Target, the protein PIP-1 from pig (Sus scrofa): LECFQCQRVSASGVCESGKSFCQTQGSQQCFLRKVYEGDTVSYGHQGCSSLCVPMKFFRPNVTVDFRCCHDSPFCNKF

Starting design, a 94-residue minibinder: GKEIKELLKEFKAEELFFMIMGAVFSEGGYEQAEEIVNKFPPKKAKKARKILARIRKIHPHYSEELSPGVKKFLEELIPHLSEFNQELVRLFIQ

Backbone model:
Amino acid sequence: LECFQCQRVSASGVCESGKSFCQTQGSQQCFLRKVYEGDTVSYGHQGCSSLCVPMKFFRPNVTVDFRCCHDSPFCNKF
Amino acid sequence: GKEIKELLKEFKAEELFFMIMGAVFSEGGYEQAEEIVNKFPPKKAKKARKILARIRKIHPHYSEELSPGVKKFLEELIPHLSEFNQELVRLFIQ
């Protein structure tokens, strides 16, 4: 399965560094991680990982949302 | 305490990252961390549960004030993580 790969996605959805694609191997899935400051997305990260576990991390002003998918190519779009 | 170098002989740094961040900062807490542990082979899972049990003694539930022991553990883990996960840890342990 082909996924977006991006080391840092801007708040507007543009890949600022590490723009590429990755192919899942074995148990890997596409992932999308979004970092929120308050209610506003600040940046993100896309790629392939076998350690993709859907979860959210919370602090008073910060939320990190980890999502996984493998249902379609490029399902981890921002 | 525990030496990070010994743990890294048996665990990838990212595995420890997800276990601890999940246990301490996620909505599901230690149940969320257990989902990660359940993906390990039995012997590795047993060791992972011992790590979680030790963390739980010093940080039993969510708190705005982070336990110093958890903060120190995460700080020691930072150099071994990906750049993205290093940034996340720094953001969360401030």

The site on the target consists mostly of strands. Phe57, Val62, Val64 and Phe66 form a hydrophobic patch, with Met55 and the loop residues Leu51 and Val53 nearby, while Gln7, Arg8, Arg33, Tyr43 and His45 make up a more polar region. The binder meets the site with helices 2, 3 and 6 and some loop residues.

All structures and binding effects described here are computed, and none is measured. Each round makes mutations in the best binder so far, called the reference, and is compared with it.

## Round 1

Does F84D+F92L reduce how well the binder holds onto the target?

Prediction: No, the modelled hold is about the same, and the reference stays. In helix 6, Phe84 lies against target Arg33, Tyr43 and His45, whereas Asp84 reaches only His45. Leu92 gives up target Phe58 and Val62 but keeps Phe57, Arg59 and Val64. Both rings seem dispensable, although opposing effects could be cancelling.

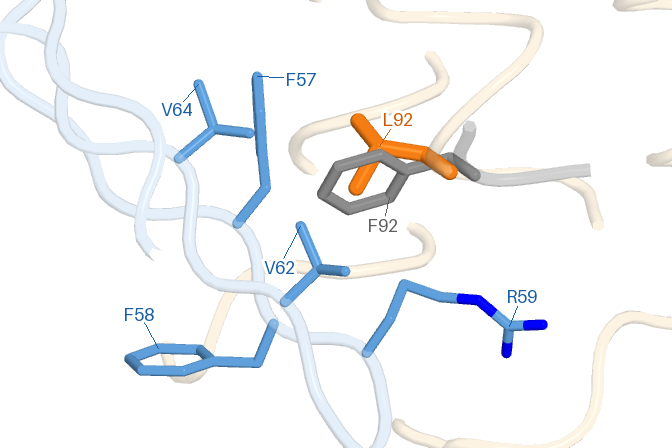
F92L beside target Phe57, Arg59 and Val64, with the old side chain gray, the new one orange and target residues blue. These views use one predicted model apiece and draw its polar contacts as dashes; the discussion ignores those that don't recur across predictions.

## Round 2

Can you tell whether S26V+F92E affects how the binder binds the target?

Prediction: It seems to: computed binding weakens greatly, and the pair is dropped. Binder loop residue Ser26 only grazes the target, while Phe92 nestles among target Phe57, Phe58, Arg59, Val62 and Val64. The mutant cannot be placed reliably, so its contacts are unknown. Burying a charge in that largely hydrophobic spot is a plausible cause.

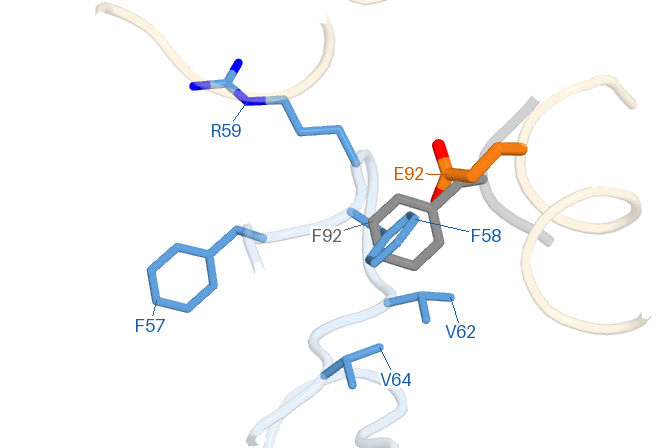
F92E with target Phe57, Phe58, Arg59, Val62 and Val64.

## Round 3

Can S63D+E87M be regarded as beneficial for engagement of the target?

Prediction: No, it is expected to be detrimental and is not kept. Glu87 in helix 6 hydrogen-bonds to target Tyr43, but Met87 only rests against it. In a binder loop, Asp63 loses serine's faint contact with target Arg59, and neighbouring Glu64 loses its backbone hydrogen bond to that arginine. Either missing bond could contribute.

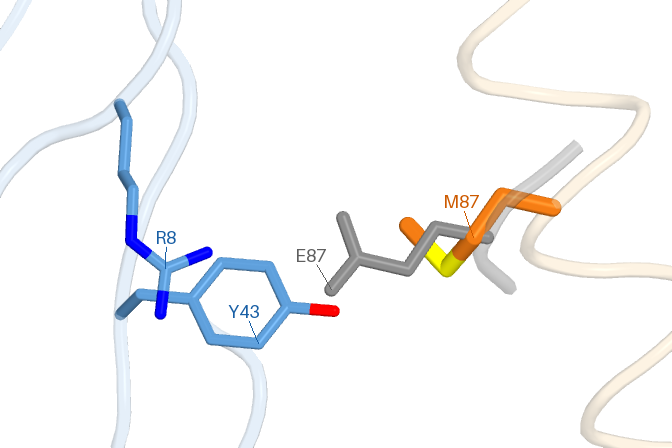
E87M with target Arg8 and Tyr43.

## Round 4

In which direction does Q32K+F84E push binding?

Prediction: Upward in the model, and this design becomes the reference. In helix 3, Lys32 keeps glutamine's contact with target Met55 and adds a hydrogen bond to the backbone of target Pro54. Glu84 leaves target Arg33 and Tyr43 to sit against Gln7 and His45, and binder Glu83 gains a hydrogen bond to Gln7. Binder Glu35 and Lys39 also reach target Val53. Glutamate may suit the polar region better than a ring does, but neither mutation is tested alone.

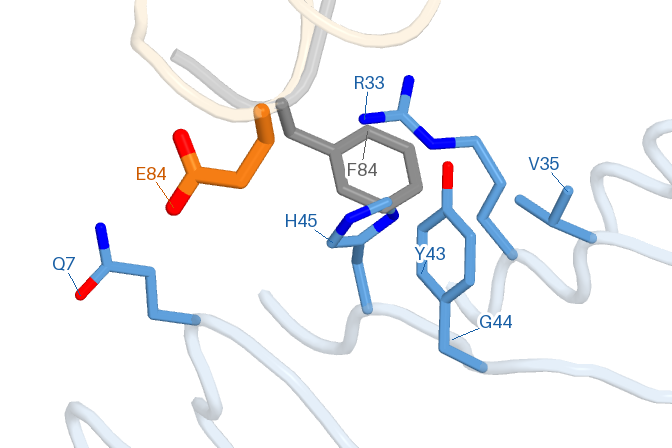
F84E with target Gln7, Arg33, Tyr43 and His45.

## Round 5

Does I36V+L88I loosen the binder's hold on the target?

Prediction: No, the predicted hold becomes firmer, and both mutations enter the reference. The smaller Val36 in helix 3 keeps target Val53 and lets go of Met55. In helix 6, Leu88 touches target Arg33, while Ile88 also reaches Val64. Binder Phe17 regains target Phe57, though binder Leu91 loses target Val62. Isoleucine branches closer to the backbone and may fit this surface better.

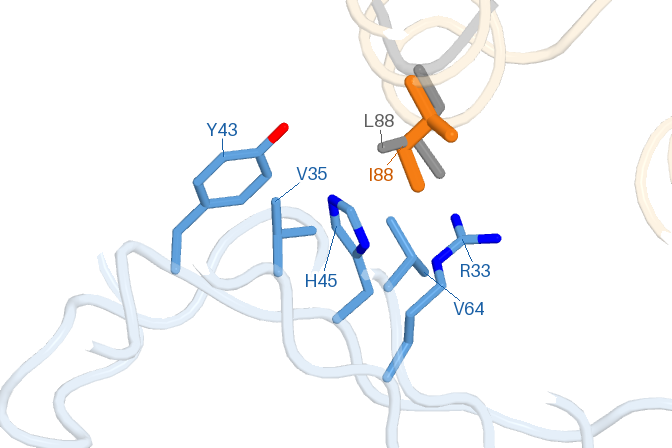
L88I with target Arg33, His45 and Val64.

## Round 6

Does F18Q+F92L affect how the binder binds the target?

Prediction: It seems to: computed binding improves slightly, making this the reference. In helix 2, Phe18 contacts target Leu51, Met55 and Phe66. Gln18 keeps only Leu51 but hydrogen-bonds to its backbone, which may compensate for the lost packing. Leu92 again retains target Phe57, Arg59 and Val64. Binder Ser26 and Ile88 now meet target Phe57, as binder Phe17 leaves it.

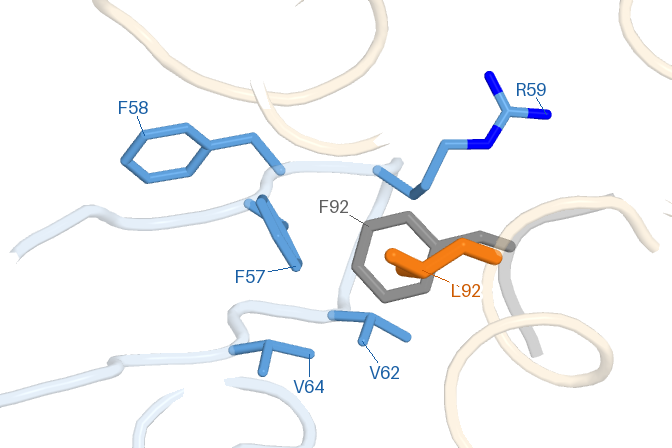
F92L with target Phe57, Phe58, Arg59, Val62 and Val64.

## Round 7

Can E27K+L92F be considered beneficial for engaging the target?

Prediction: No, it is modelled as roughly inconsequential, so the reference stands. Phe92 recovers target Phe58 and Val62. Binder loop residue Lys27 still touches Phe58 but lacks the backbone-to-backbone hydrogen bond that Glu27 makes with target Lys56, and binder Gln18 loses its bond to target Leu51. Gains and losses may balance, or the ring's extra contacts may matter little.

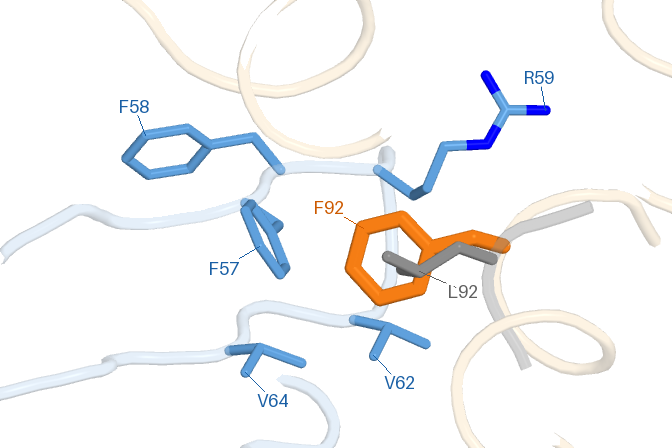
L92F with target Phe57, Phe58, Arg59, Val62 and Val64.

## Round 8

Which way does E35K+E84F push binding?

Prediction: Steeply downward in the model, and the reference is retained. Lys35 touches target Val53 just as glutamate does. Phe84 trades target Gln7 for Arg33, Tyr43 and Gly44 while keeping His45, and binder Glu83 loses its bond to Gln7. Binder Gln18 switches its hydrogen bond from target Leu51 to Arg33. Broader packing apparently cannot replace the earlier polar arrangement, though the charge reversal at binder position 35 may also cost something.

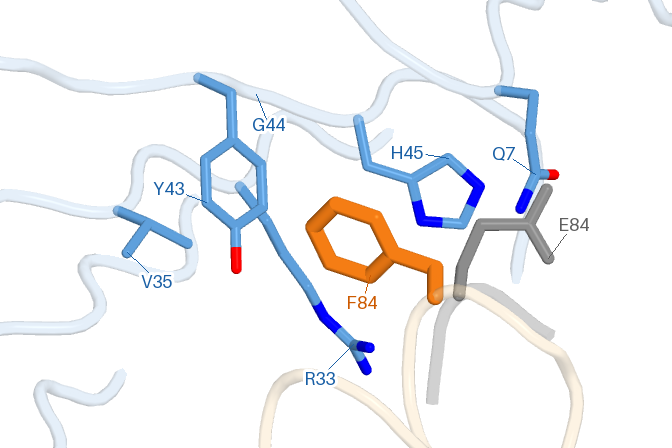
E84F with target Gln7, Arg33, Tyr43, Gly44 and His45.

## Round 9

Does E83Q+I88Q reduce how well the binder holds on?

Prediction: Yes, the expected hold is greatly reduced, and neither mutation is kept. In the reference, Glu83 hydrogen-bonds to target Gln7, and Ile88 sits among target Arg33, His45, Phe57 and Val64. No dependable arrangement emerges for the mutant complex. A polar amide probably suits the partly hydrophobic seat of Ile88 poorly, and removing the charge of Glu83 may add to the loss.

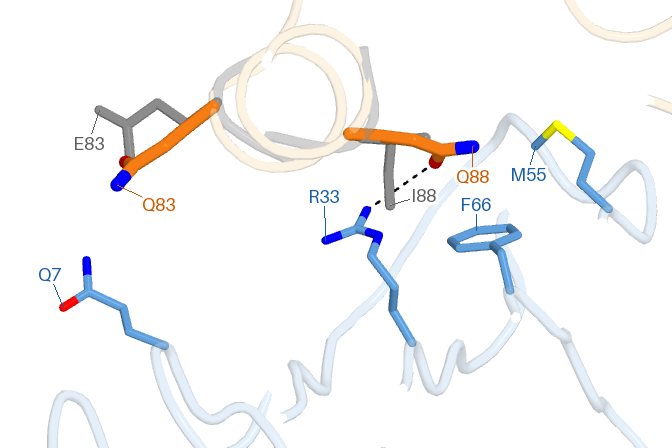
E83Q+I88Q, with the old binder laid onto the new pose, near target Gln7, Arg33, Met55 and Phe66.

## Round 10

Can you tell whether G22Y+E84Y affects binding?

Prediction: It seems to: modelled binding weakens sharply, and the pair is discarded. Gly22 in helix 2 scarcely meets the target. Tyr22 presses on target Val53, Met55 and Phe57 and bonds to the Val53 backbone. However, binder Lys32 loses its bond to target Pro54, and binder Glu35 and Val36 lose Val53, suggesting that the ring crowds out helix 3. Tyr84 exchanges target Gln7 for Arg33 and may share the blame.

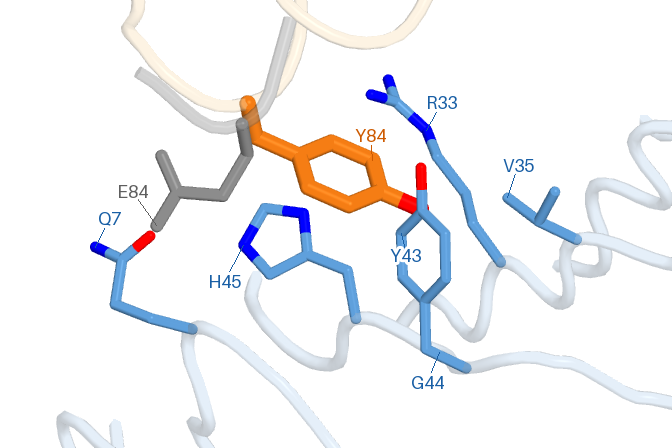
E84Y with target Gln7, Arg33, Tyr43 and His45.

## Round 11

Is E87S+Q94S beneficial for engagement of the target?

Prediction: No, it makes little computed difference, and the reference is unchanged. Glu87 forms a salt bridge with target Arg8 and a hydrogen bond with Tyr43, while the short Ser87 merely brushes Tyr43 and His45. Binder residue 94 skims target Arg59 either way. The contacts do not explain why losing those polar bonds costs so little.

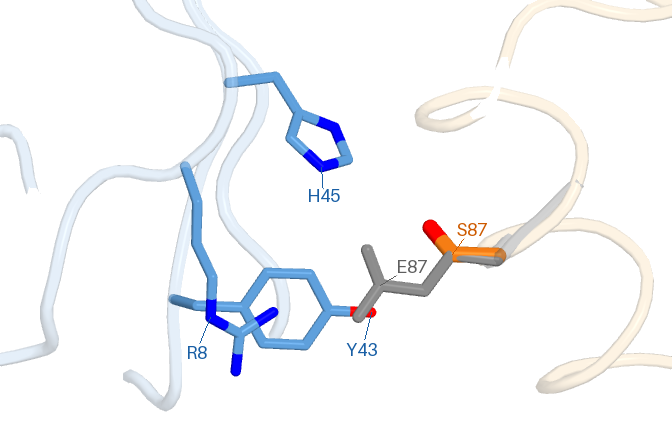
E87S with target Arg8, Tyr43 and His45.

## Round 12

In which direction does E15F+E64Q move binding?

Prediction: Probably downward in the model, so the reference stays. In helix 2, Phe15 touches only target Leu51, as glutamate already does. Gln64 loses Glu64's backbone hydrogen bond to target Arg59 and its contact with Pro60, and binder Gln18 shifts from target Leu51 to Met55. The lost hydrogen bonds may outweigh anything the ring adds.

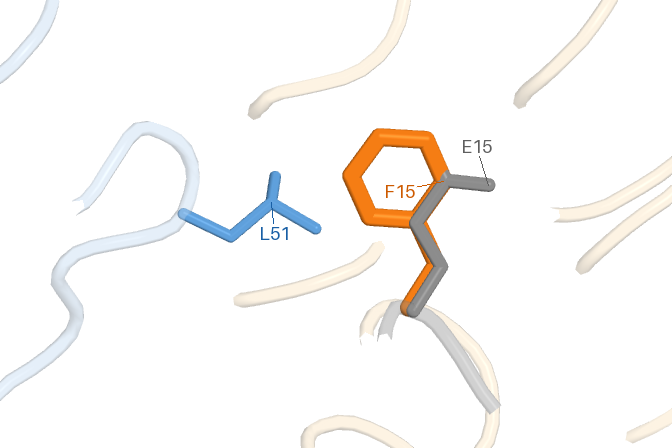
E15F with target Leu51.

## Round 13

Does Q18K+E27L weaken the binder's hold on the target?

Prediction: Yes, the predicted hold is much reduced, and both are dropped. Lys18 keeps glutamine's bond to the target Leu51 backbone, adds one to the Val53 backbone and reaches Met55 and Phe66. Leu27 keeps target Phe58 but loses the backbone bond to Lys56. Binder Glu83 and Glu87 lose their hydrogen bonds too. Those losses, or a charge placed among hydrophobic residues, may outweigh lysine's added contacts.

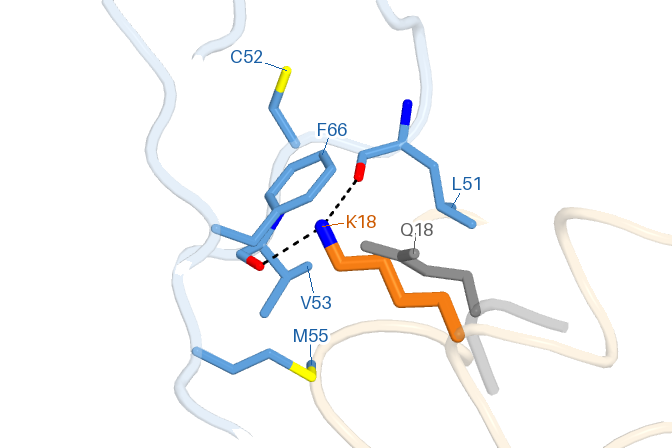
Q18K with target Leu51, Val53, Met55 and Phe66.

## Round 14

Does E84D+I88L have an effect on binding?

Prediction: It seems to: computed binding becomes far weaker, and the reference stands. Asp84 still meets target Gln7 and His45, but Leu88 keeps only Arg33, losing target His45, Phe57 and Val64. Hydrogen bonds from binder Glu83 and Glu87 to target Gln7 and Tyr43 also disappear. Both swaps preserve chemical character, which suggests that helix 6 depends on precise side-chain shape.

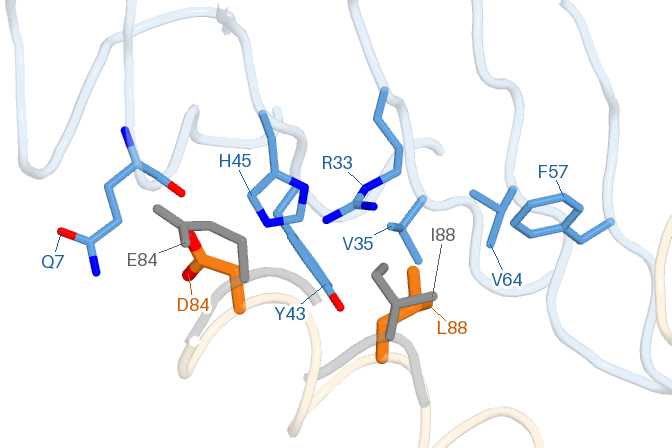
E84D+I88L with target Gln7, Arg33, His45, Phe57 and Val64.

## Round 15

Can S26E+L92E be regarded as helpful for engaging the target?

Prediction: No, it is expected to be highly detrimental and is set aside. Glu26 keeps serine's contact with target Phe57, adding Met55 and a bond to the Lys56 backbone. Glu92 holds on to target Arg59 but loses Phe57 and Val64. Together with round 2, this suggests that binder position 92 needs a hydrophobic side chain, although position 26 changes both times.

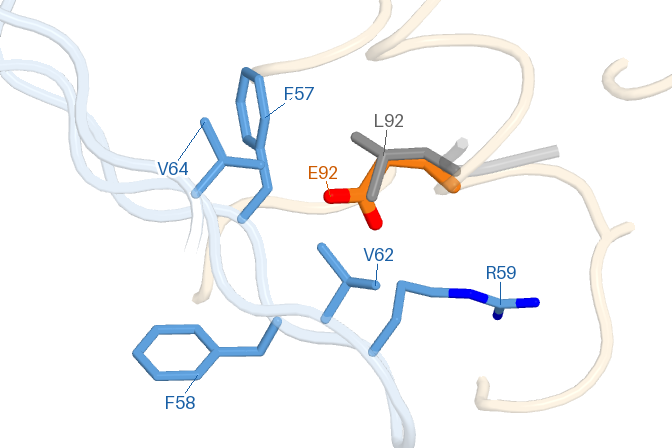
L92E with target Phe57, Arg59 and Val64.

## Round 16

In which direction does Q18M+Q94W push binding?

Prediction: Downward in the model, and neither is carried forward. Met18 lies against target Leu51, Met55 and Phe66, but its side chain cannot donate glutamine's hydrogen bond to the Leu51 backbone. Trp94, for all its bulk, only grazes target Arg59, like Gln94. Binder Glu83 also loses its bond to target Gln7, so missing polar contacts are a plausible cause.

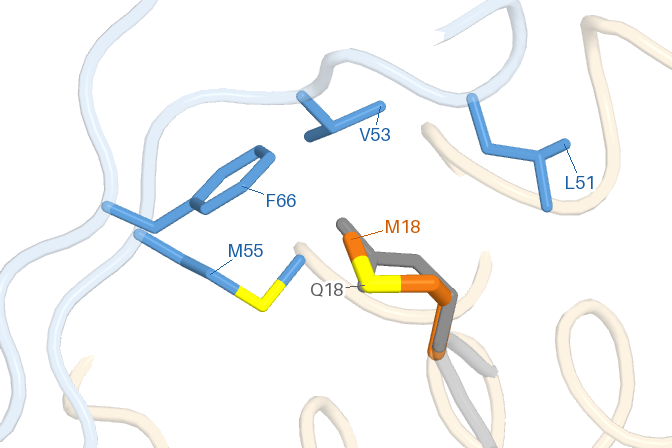
Q18M with target Leu51, Val53, Met55 and Phe66.

## Round 17

Does Q18H+I88L reduce how well the binder holds onto the target?

Prediction: Yes, the modelled hold is greatly reduced, and the reference remains. His18 touches target Leu51 without glutamine's backbone bond. Leu88 keeps target Arg33 and Val64 but loses His45 and Phe57, and binder Leu92 also comes away from Phe57. As in round 14, leucine appears to fill this space less well than isoleucine, though its effect is not isolated.

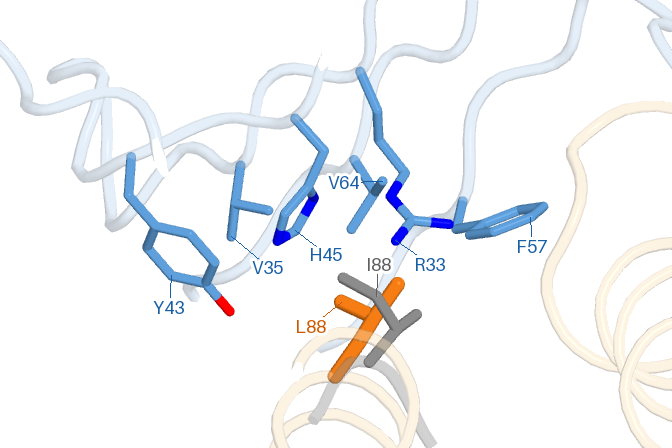
I88L with target Arg33, His45, Phe57 and Val64.

## The resulting design

The best design overall comes from round 6. It carries F18Q+Q32K+I36V+F84E+L88I+F92L and is predicted to bind far better than the starting design.

Final sequence: GKEIKELLKEFKAEELFQMIMGAVFSEGGYEKAEEVVNKFPPKKAKKARKILARIRKIHPHYSEELSPGVKKFLEELIPHLSEENQEIVRLLIQ

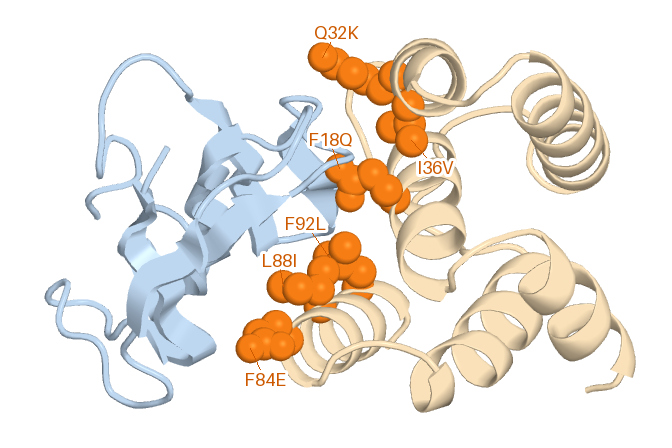
The whole final complex, with the target pale blue, the binder pale orange and side chains that differ from the start as orange spheres.

## What this target wants

The predictions favor hydrophobic cover for target Phe57 and Val64. Binder Met21 and Phe25 lie on Phe57, while isoleucine at 88 and either leucine or phenylalanine at 92 reach both. Around this core, they favor polar groups that meet the target's backbone: binder Gln18 at Leu51, binder Lys32 at Pro54, and the backbones of binder Phe25 and Glu27 at Phe58 and Lys56. Binder Val36 rests on target Val53, and glutamates at binder positions 83 and 84 suit the polar region around target Gln7.

Because the mutations come in pairs, each single-position preference is an inference. On the binder, the predictions argue against glutamate at 92, leucine or glutamine at 88, aromatic rings at 84, a bulky residue at 22, and lysine, methionine or histidine at 18. They favor keeping the hydrophobic core and its surrounding backbone hydrogen bonds intact over simply adding contacts.